Side-chain chemistry of a minibinder for an HPt domain-containing protein

This site on an HPt domain-containing protein from Eubacteriales is a largely helical surface where leucine, isoleucine, valine and methionine lie among charged and polar residues. The chemical problem is to cover nonpolar surface without leaving the neighbouring polar groups cut off from both water and a partner. All structures and binding outcomes described here come from computation, not experiment.

Target sequence: MTLKEAYEKLGGDYADTTCRIGEDMLLRLIGILLKDSNYTDICTSLKQQDYEAAFRAAHTLKGVTLNLGLSSLADKTAKLVETLRSVQDTNDIHLAFTDFDSAYRDMDTVFSELLASLALGGVKQ

The starting design, a 66-residue minibinder: SDEAKRIIEEAREELKKNGSDGDLIQVYLRELLRLLEATDDPERRREIREAMEELIDILEEYAANN

The binder meets the target through its second and third helices. Every mutation is in the binder, and each step is built on and compared with the current lead, initially the starting design.

Step 1, D23E/E53D, weakens predicted binding. In the lead, Asp23 on helix 2 hydrogen-bonds to target Thr60, while Glu53 on helix 3 grazes target Met25 and Arg28. Both mutations keep the charge and alter the reach, so geometry may matter, but the variant has no reliable pose to show which is responsible.

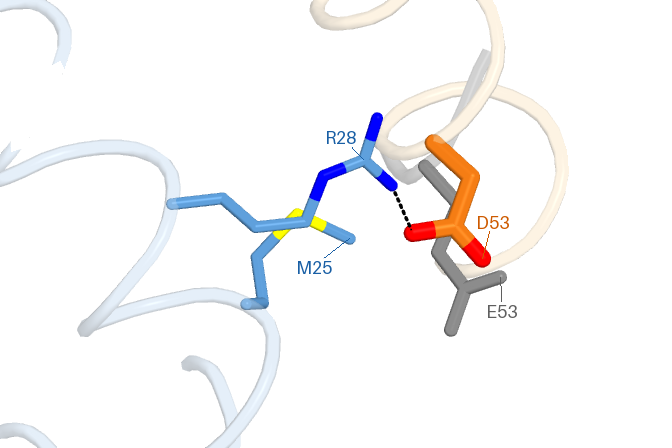
E53D beside target Met25 and Arg28, with the old side chain in gray, the new one in orange and target residues in blue. Throughout, dashed lines are the polar contacts of just the one model drawn; the description keeps to bonds found in a majority of the models.

With M52S in step 2, the design is less likely to bind, by the model. Met52 on helix 3 rests against target Ile21 and Met25. The variant cannot be placed with confidence, but a short, polar serine probably leaves that nonpolar patch uncovered.

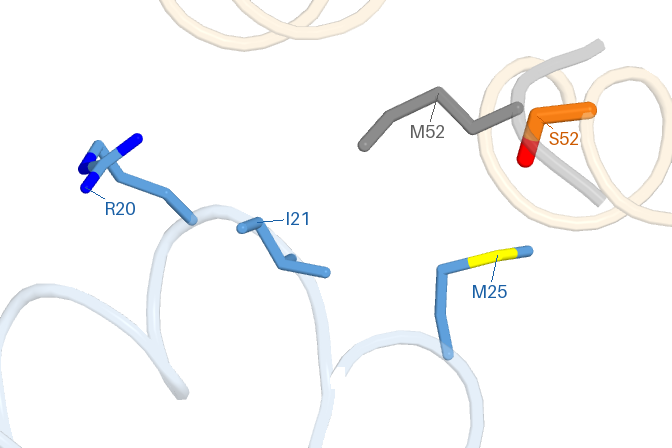
M52S with target Arg20, Ile21 and Met25.

Step 3 makes R30L, and the modelled interaction gets weaker. Arg30 on helix 2 only brushes target Asn67, and the leucine variant has no dependable pose. So slight a contact does not explain the loss.

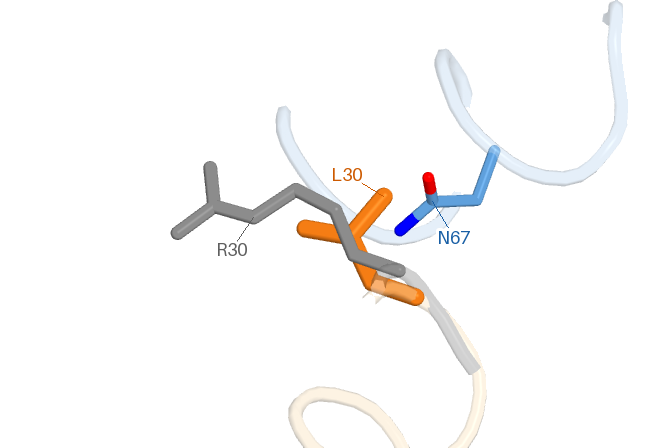
R30L near target Asn67, with the variant overlaid on the earlier pose.

R49V/D57Q, in step 4, gives weaker predicted binding. On helix 3, Arg49 hydrogen-bonds to the backbone of target Cys19, Arg20 and Ile21, and Asp57 forms a salt bridge with target Arg28. A valine side chain cannot donate hydrogen bonds and glutamine has no charge. Either loss could contribute, though the variant's placement is uncertain.

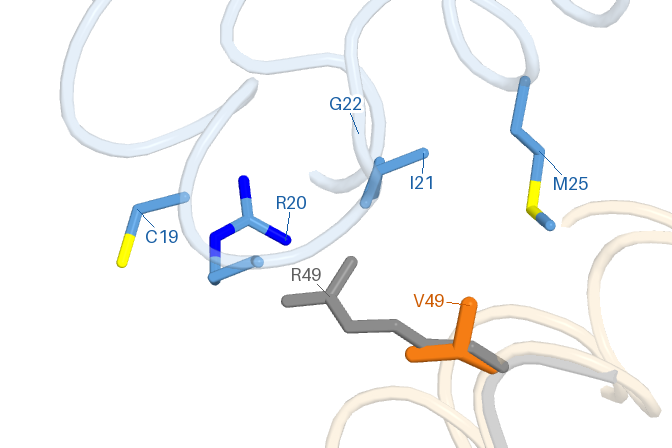
R49V overlaid on the earlier pose, near target Cys19, Arg20 and Ile21.

Step 5 combines L36F/M52E, and binding becomes less likely in the model. Leu36 on helix 2 hardly reaches target Arg20, whereas binder Met52 covers target Ile21 and Met25. A carboxylate would suit that patch poorly, in line with the serine result, but no trustworthy pose emerges and the phenylalanine may share the blame.

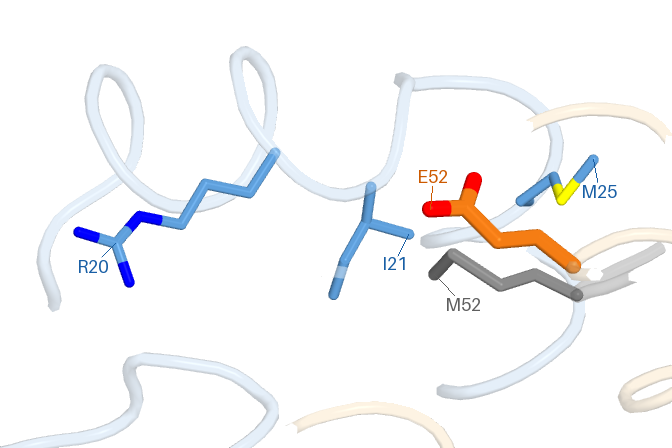
M52E with target Arg20, Ile21 and Met25.

For L29Y/R45L in step 6, predicted binding is weaker. Binder Leu29 on helix 2 lies against the target's own Leu29, and Arg45 on helix 3 skims target Cys19. Tyrosine may be too large or polar for a contact between leucines, although the variant's contacts are unresolved and neither mutation is tested alone.

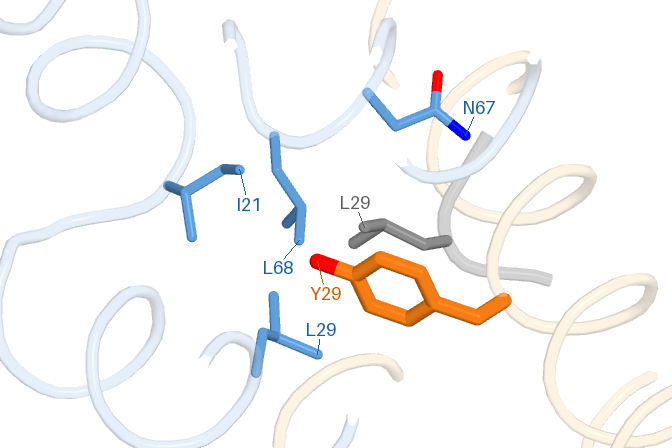
L29Y among target Ile21, Leu29, Asn67 and Leu68.

Step 7 makes L59M, and predicted binding is much stronger. Both side chains at this helix 3 position contact target Ile32. The new contacts appear on helix 2, where Ile25 reaches target Leu29 and gains a backbone hydrogen bond with target Asn67, and Gln26 hydrogen-bonds to target Thr60. Flexible, unbranched methionine may let both helices settle better against the site. This variant becomes the current lead.

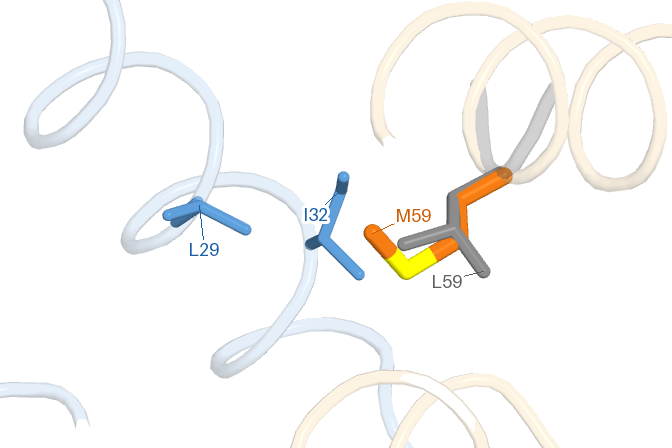
L59M beside target Leu29 and Ile32.

After D23P/E60R in step 8, the modelled interaction gets far weaker. Proline cannot make the hydrogen bond from binder Asp23 to target Thr60, and it constrains the backbone. Glu60 on helix 3 lies against target Ile32 and forms a salt bridge with target Arg28, so arginine would bring like charges together. Both explanations are plausible, with no reliable pose to decide between them.

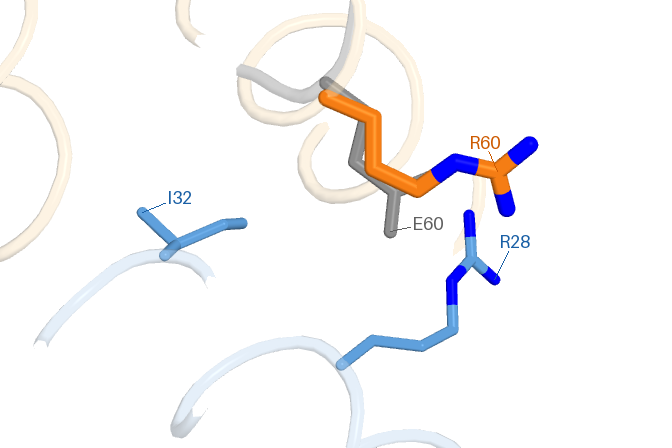
E60R overlaid on the earlier pose, with target Arg28 and Ile32.

Step 9, D23Y, makes the design more likely to bind, by the model. The hydrogen bond to target Thr60 disappears, and tyrosine makes only glancing contact with that residue and target Asn38. Elsewhere, binder Gln26 gains a hydrogen bond to the backbone of target His59, and binder Glu53 settles against target Met25. The aspartate's bond thus appears dispensable, and the benefit may be indirect. D23Y is carried forward.

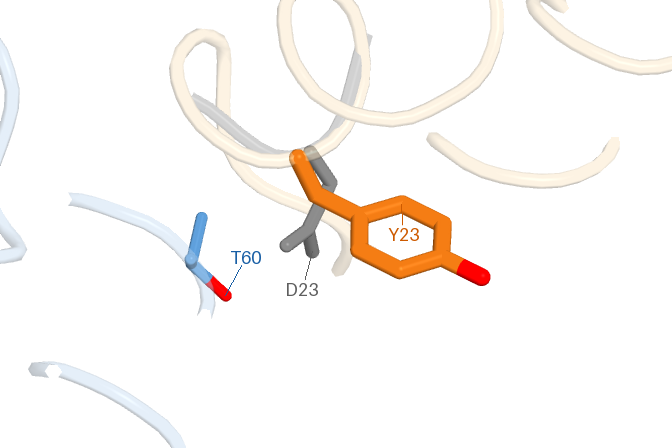
D23Y next to target Thr60.

In step 10, E37L leaves predicted binding much weaker. Glu37 on helix 2 scarcely meets target Arg20, while leucine contacts target Arg20, Ile21 and Asn67. However, the binder shifts, and its Ser20, Asp21 and Gly22 lose their respective contacts with target Asn38, Ile32 and Asp36. New packing at one end of helix 2 seems to cost the hold at the other.

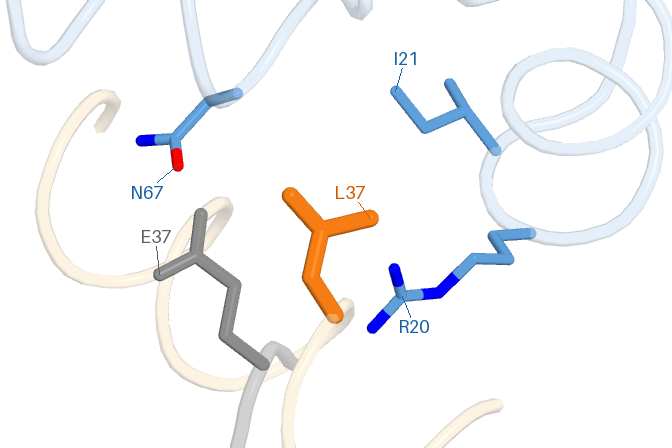
E37L with target Arg20, Ile21 and Asn67, the old binder overlaid on the new pose.

Step 11 tries I25M, with predicted binding about the same. Ile25 on helix 2 contacts target Leu29 and Val64, and methionine extends this to target Ile32, Leu33 and Leu68. Losses elsewhere, including the hydrogen bond from binder Ser20 to target Asn38, may offset the wider coverage. The current lead keeps isoleucine.

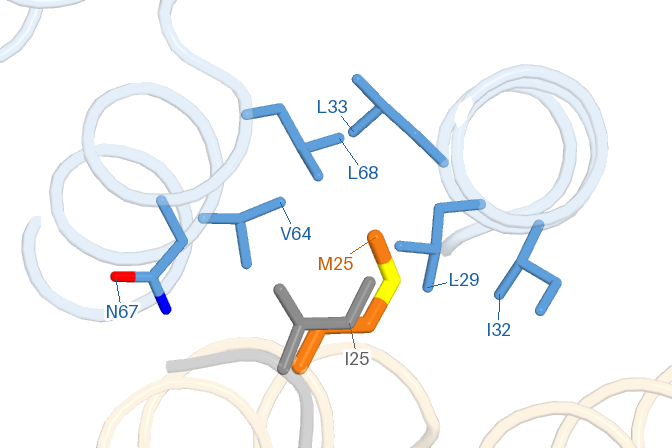
I25M among target Leu29, Ile32, Leu33, Val64, Asn67 and Leu68.

With Q26Y/I56M in step 12, the model finds binding far less likely. Gln26 on helix 2 hydrogen-bonds to target His59 and lies over target Thr60 and Gly63. Ile56 on helix 3 fits against target Met25, Arg28 and Leu29. A ring could crowd the close approach that glycine allows, and methionine could fit less snugly than isoleucine, but the variant yields no credible pose to check.

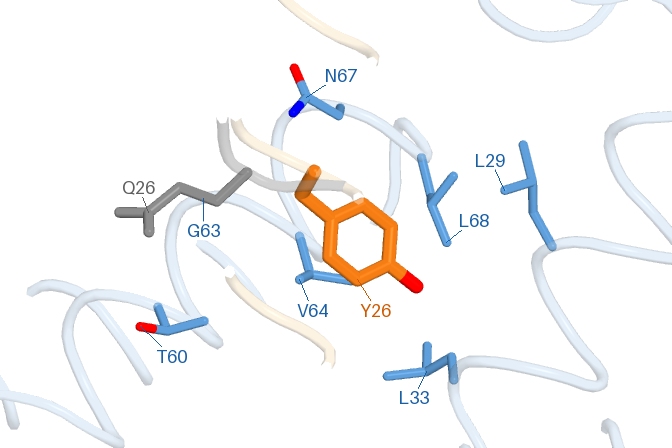
Q26Y overlaid on the earlier pose, near target Thr60, Gly63, Val64 and Asn67.

Step 13, S20D/A63L, strengthens the modelled interaction. Ala63 on helix 3 hardly reaches target Lys35, whereas leucine rests against both Lys35 and Ile32 of the target. In the binder's loop, Asp20 keeps the serine's hydrogen bond to target Asn38 but sits near the like charge of target Asp36. The added nonpolar contact is a plausible source of the gain, though the mutations are not separated. Both enter the current lead.

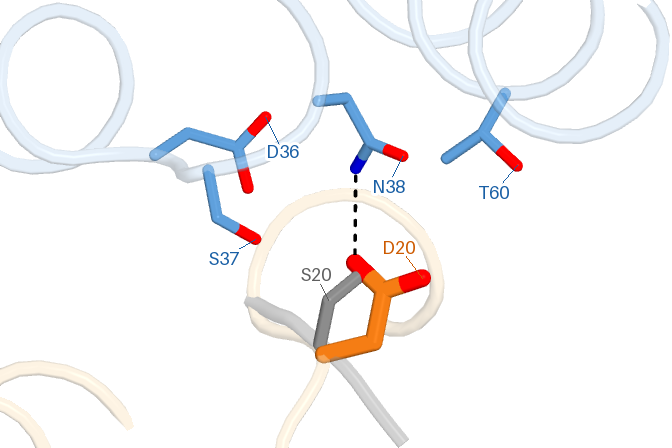
S20D with target Asp36, Ser37, Asn38 and Thr60.

G22E/E60W follows in step 14, and predicted binding is far weaker. Gly22 on helix 2 makes a backbone hydrogen bond to target Asp36, so glutamate would add bulk and negative charge beside an acid. Tryptophan removes the salt bridge between binder Glu60 and target Arg28. Either could be costly, and the model cannot place the variant reliably.

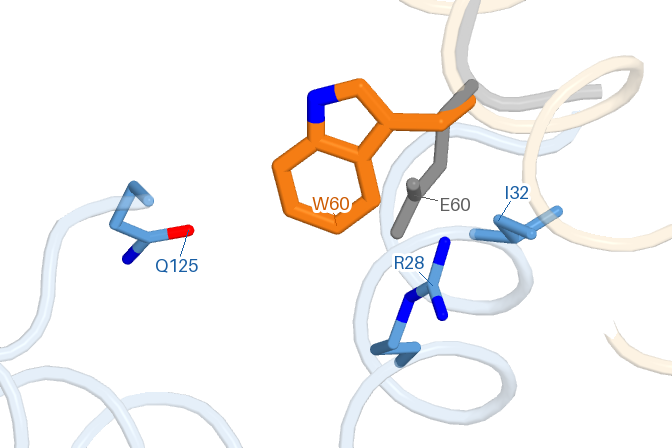
E60W overlaid on the earlier pose, with target Arg28, Ile32 and Gln125.

Step 15, E37D/D57N, leaves the modelled interaction essentially unchanged. Binder Asp37 forms a salt bridge with target Arg20, which the glutamate only grazes, while binder Asn57 replaces a salt bridge to target Arg28 with a hydrogen bond. The gain and loss may cancel, and neither mutation is kept.

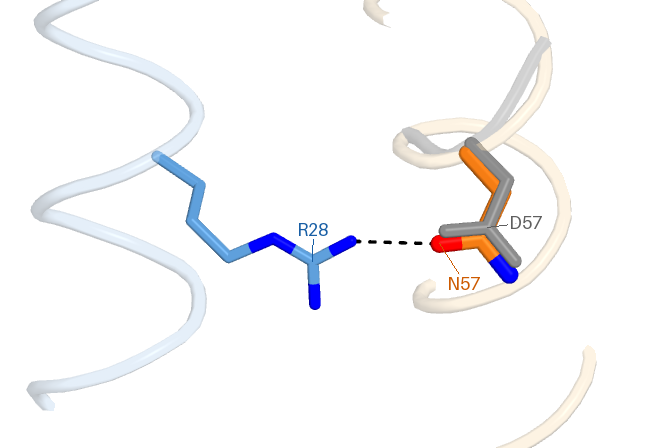
D57N beside target Arg28.

With I25L in step 16, the design is about as likely to bind, by the model. Leucine keeps the contact with target Val64 and the backbone hydrogen bond to target Asn67, but trades target Leu29 for target Ile32 and Leu33. As with methionine, the position seems to accept another aliphatic shape. Isoleucine stays.

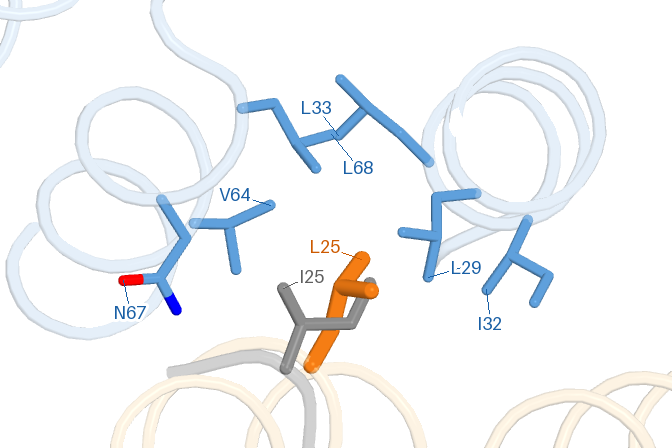
I25L among target Leu29, Ile32, Leu33, Val64, Asn67 and Leu68.

Step 17 makes L63W, and predicted binding weakens. Binder Leu63 touches target Ile32 and Lys35, but tryptophan retains only the lysine contact. The rigid ring probably cannot fit against Ile32 as leucine does, so the current lead stands.

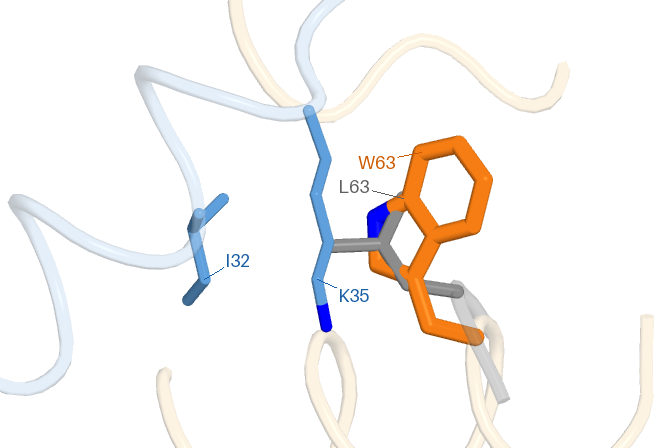
L63W with target Ile32 and Lys35.

In step 18, D21V/Q26A gives stronger predicted binding. On helix 2, Val21 keeps the aspartate's contact with target Ile32 and adds target Asp36. Binder Ala26 gives up the hydrogen bond to target His59 but stays over target Gly63 and keeps a backbone hydrogen bond to target Asn67. Binder Ile25 now also reaches target Ile32 and Leu68, and binder Arg30 lies against target Asn67. Removing a charge near Asp36 and trimming a side chain may both help the helix seat itself. The pair is carried forward.

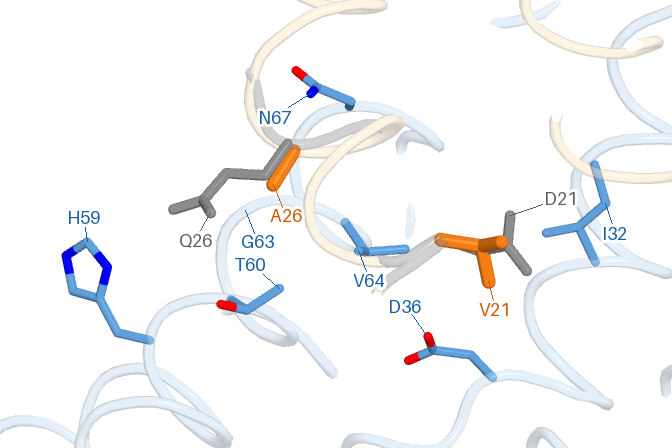
D21V/Q26A with target Ile32, Asp36, His59, Gly63 and Asn67.

Step 19 brings I25Y/E53Q, and the modelled interaction gets much weaker. Binder Tyr25 keeps the isoleucine's contacts, adds target Leu33 and hydrogen-bonds to the backbone of target Leu29. Binder Gln53 touches target Met25 but lacks the glutamate's salt bridge to target Arg28, and binder Val21 and Arg30 lose their packing. The ring may wedge helix 2 away, the lost charge may matter, or both.

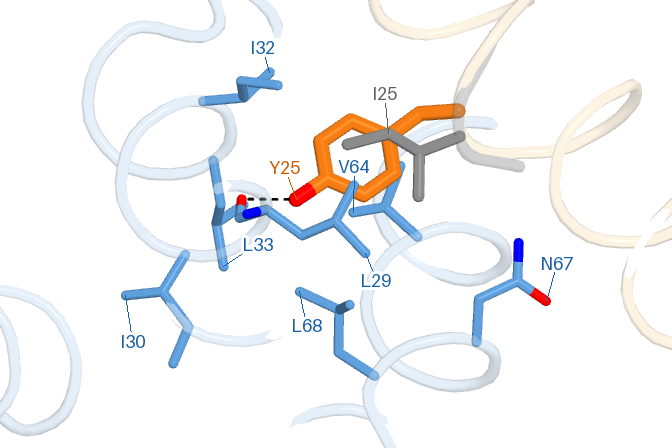
I25Y among target Leu29, Ile32, Leu33, Val64, Asn67 and Leu68.

The best design is the lead from step 18, S20D/D21V/D23Y/Q26A/L59M/A63L, with predicted binding far stronger than that of the start.

Its sequence: SDEAKRIIEEAREELKKNGDVGYLIAVYLRELLRLLEATDDPERRREIREAMEELIDIMEEYLANN

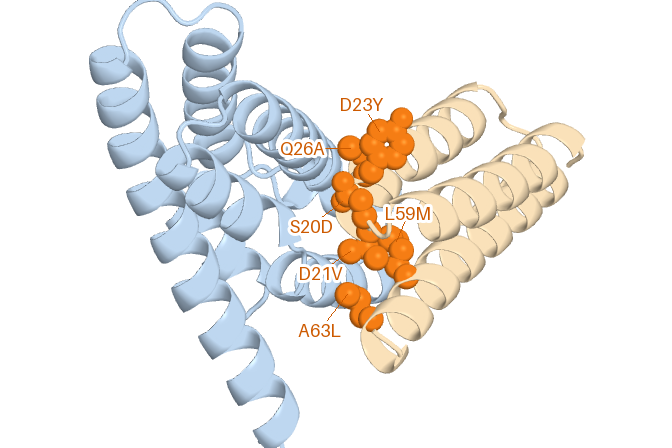
The whole final complex, with the target in pale blue, the binder in pale orange and side chains that differ from the start as orange spheres.

The predictions favor aliphatic side chains across this target's nonpolar surface. Binder Val21, Ile25, Met59 and Leu63 gather around target Ile32, while binder Leu29, Leu33, Met52 and Ile56 cover target Ile21, Met25 and Leu29. Methionine at binder position 59 gives the clearest gain from a single mutation, and position 25 accepts isoleucine, leucine or methionine. Small residues appear to suit binder positions 22 and 26, opposite target Asp36 and Gly63.

At the edges, the favored design sets Glu53, Asp57 and Glu60 against target Arg28, and Glu37 against target Arg20, although Asn57 is tolerated alongside Asp37. The predictions argue against polar residues at binder position 52, leucine at 30 or 37, and tryptophan at 63. On the less certain evidence of paired mutations, they also favor keeping Glu60 and avoiding aromatic rings at 25, 26 and 29. The one ring that improves predicted binding is binder Tyr23, which makes only light contact with the target.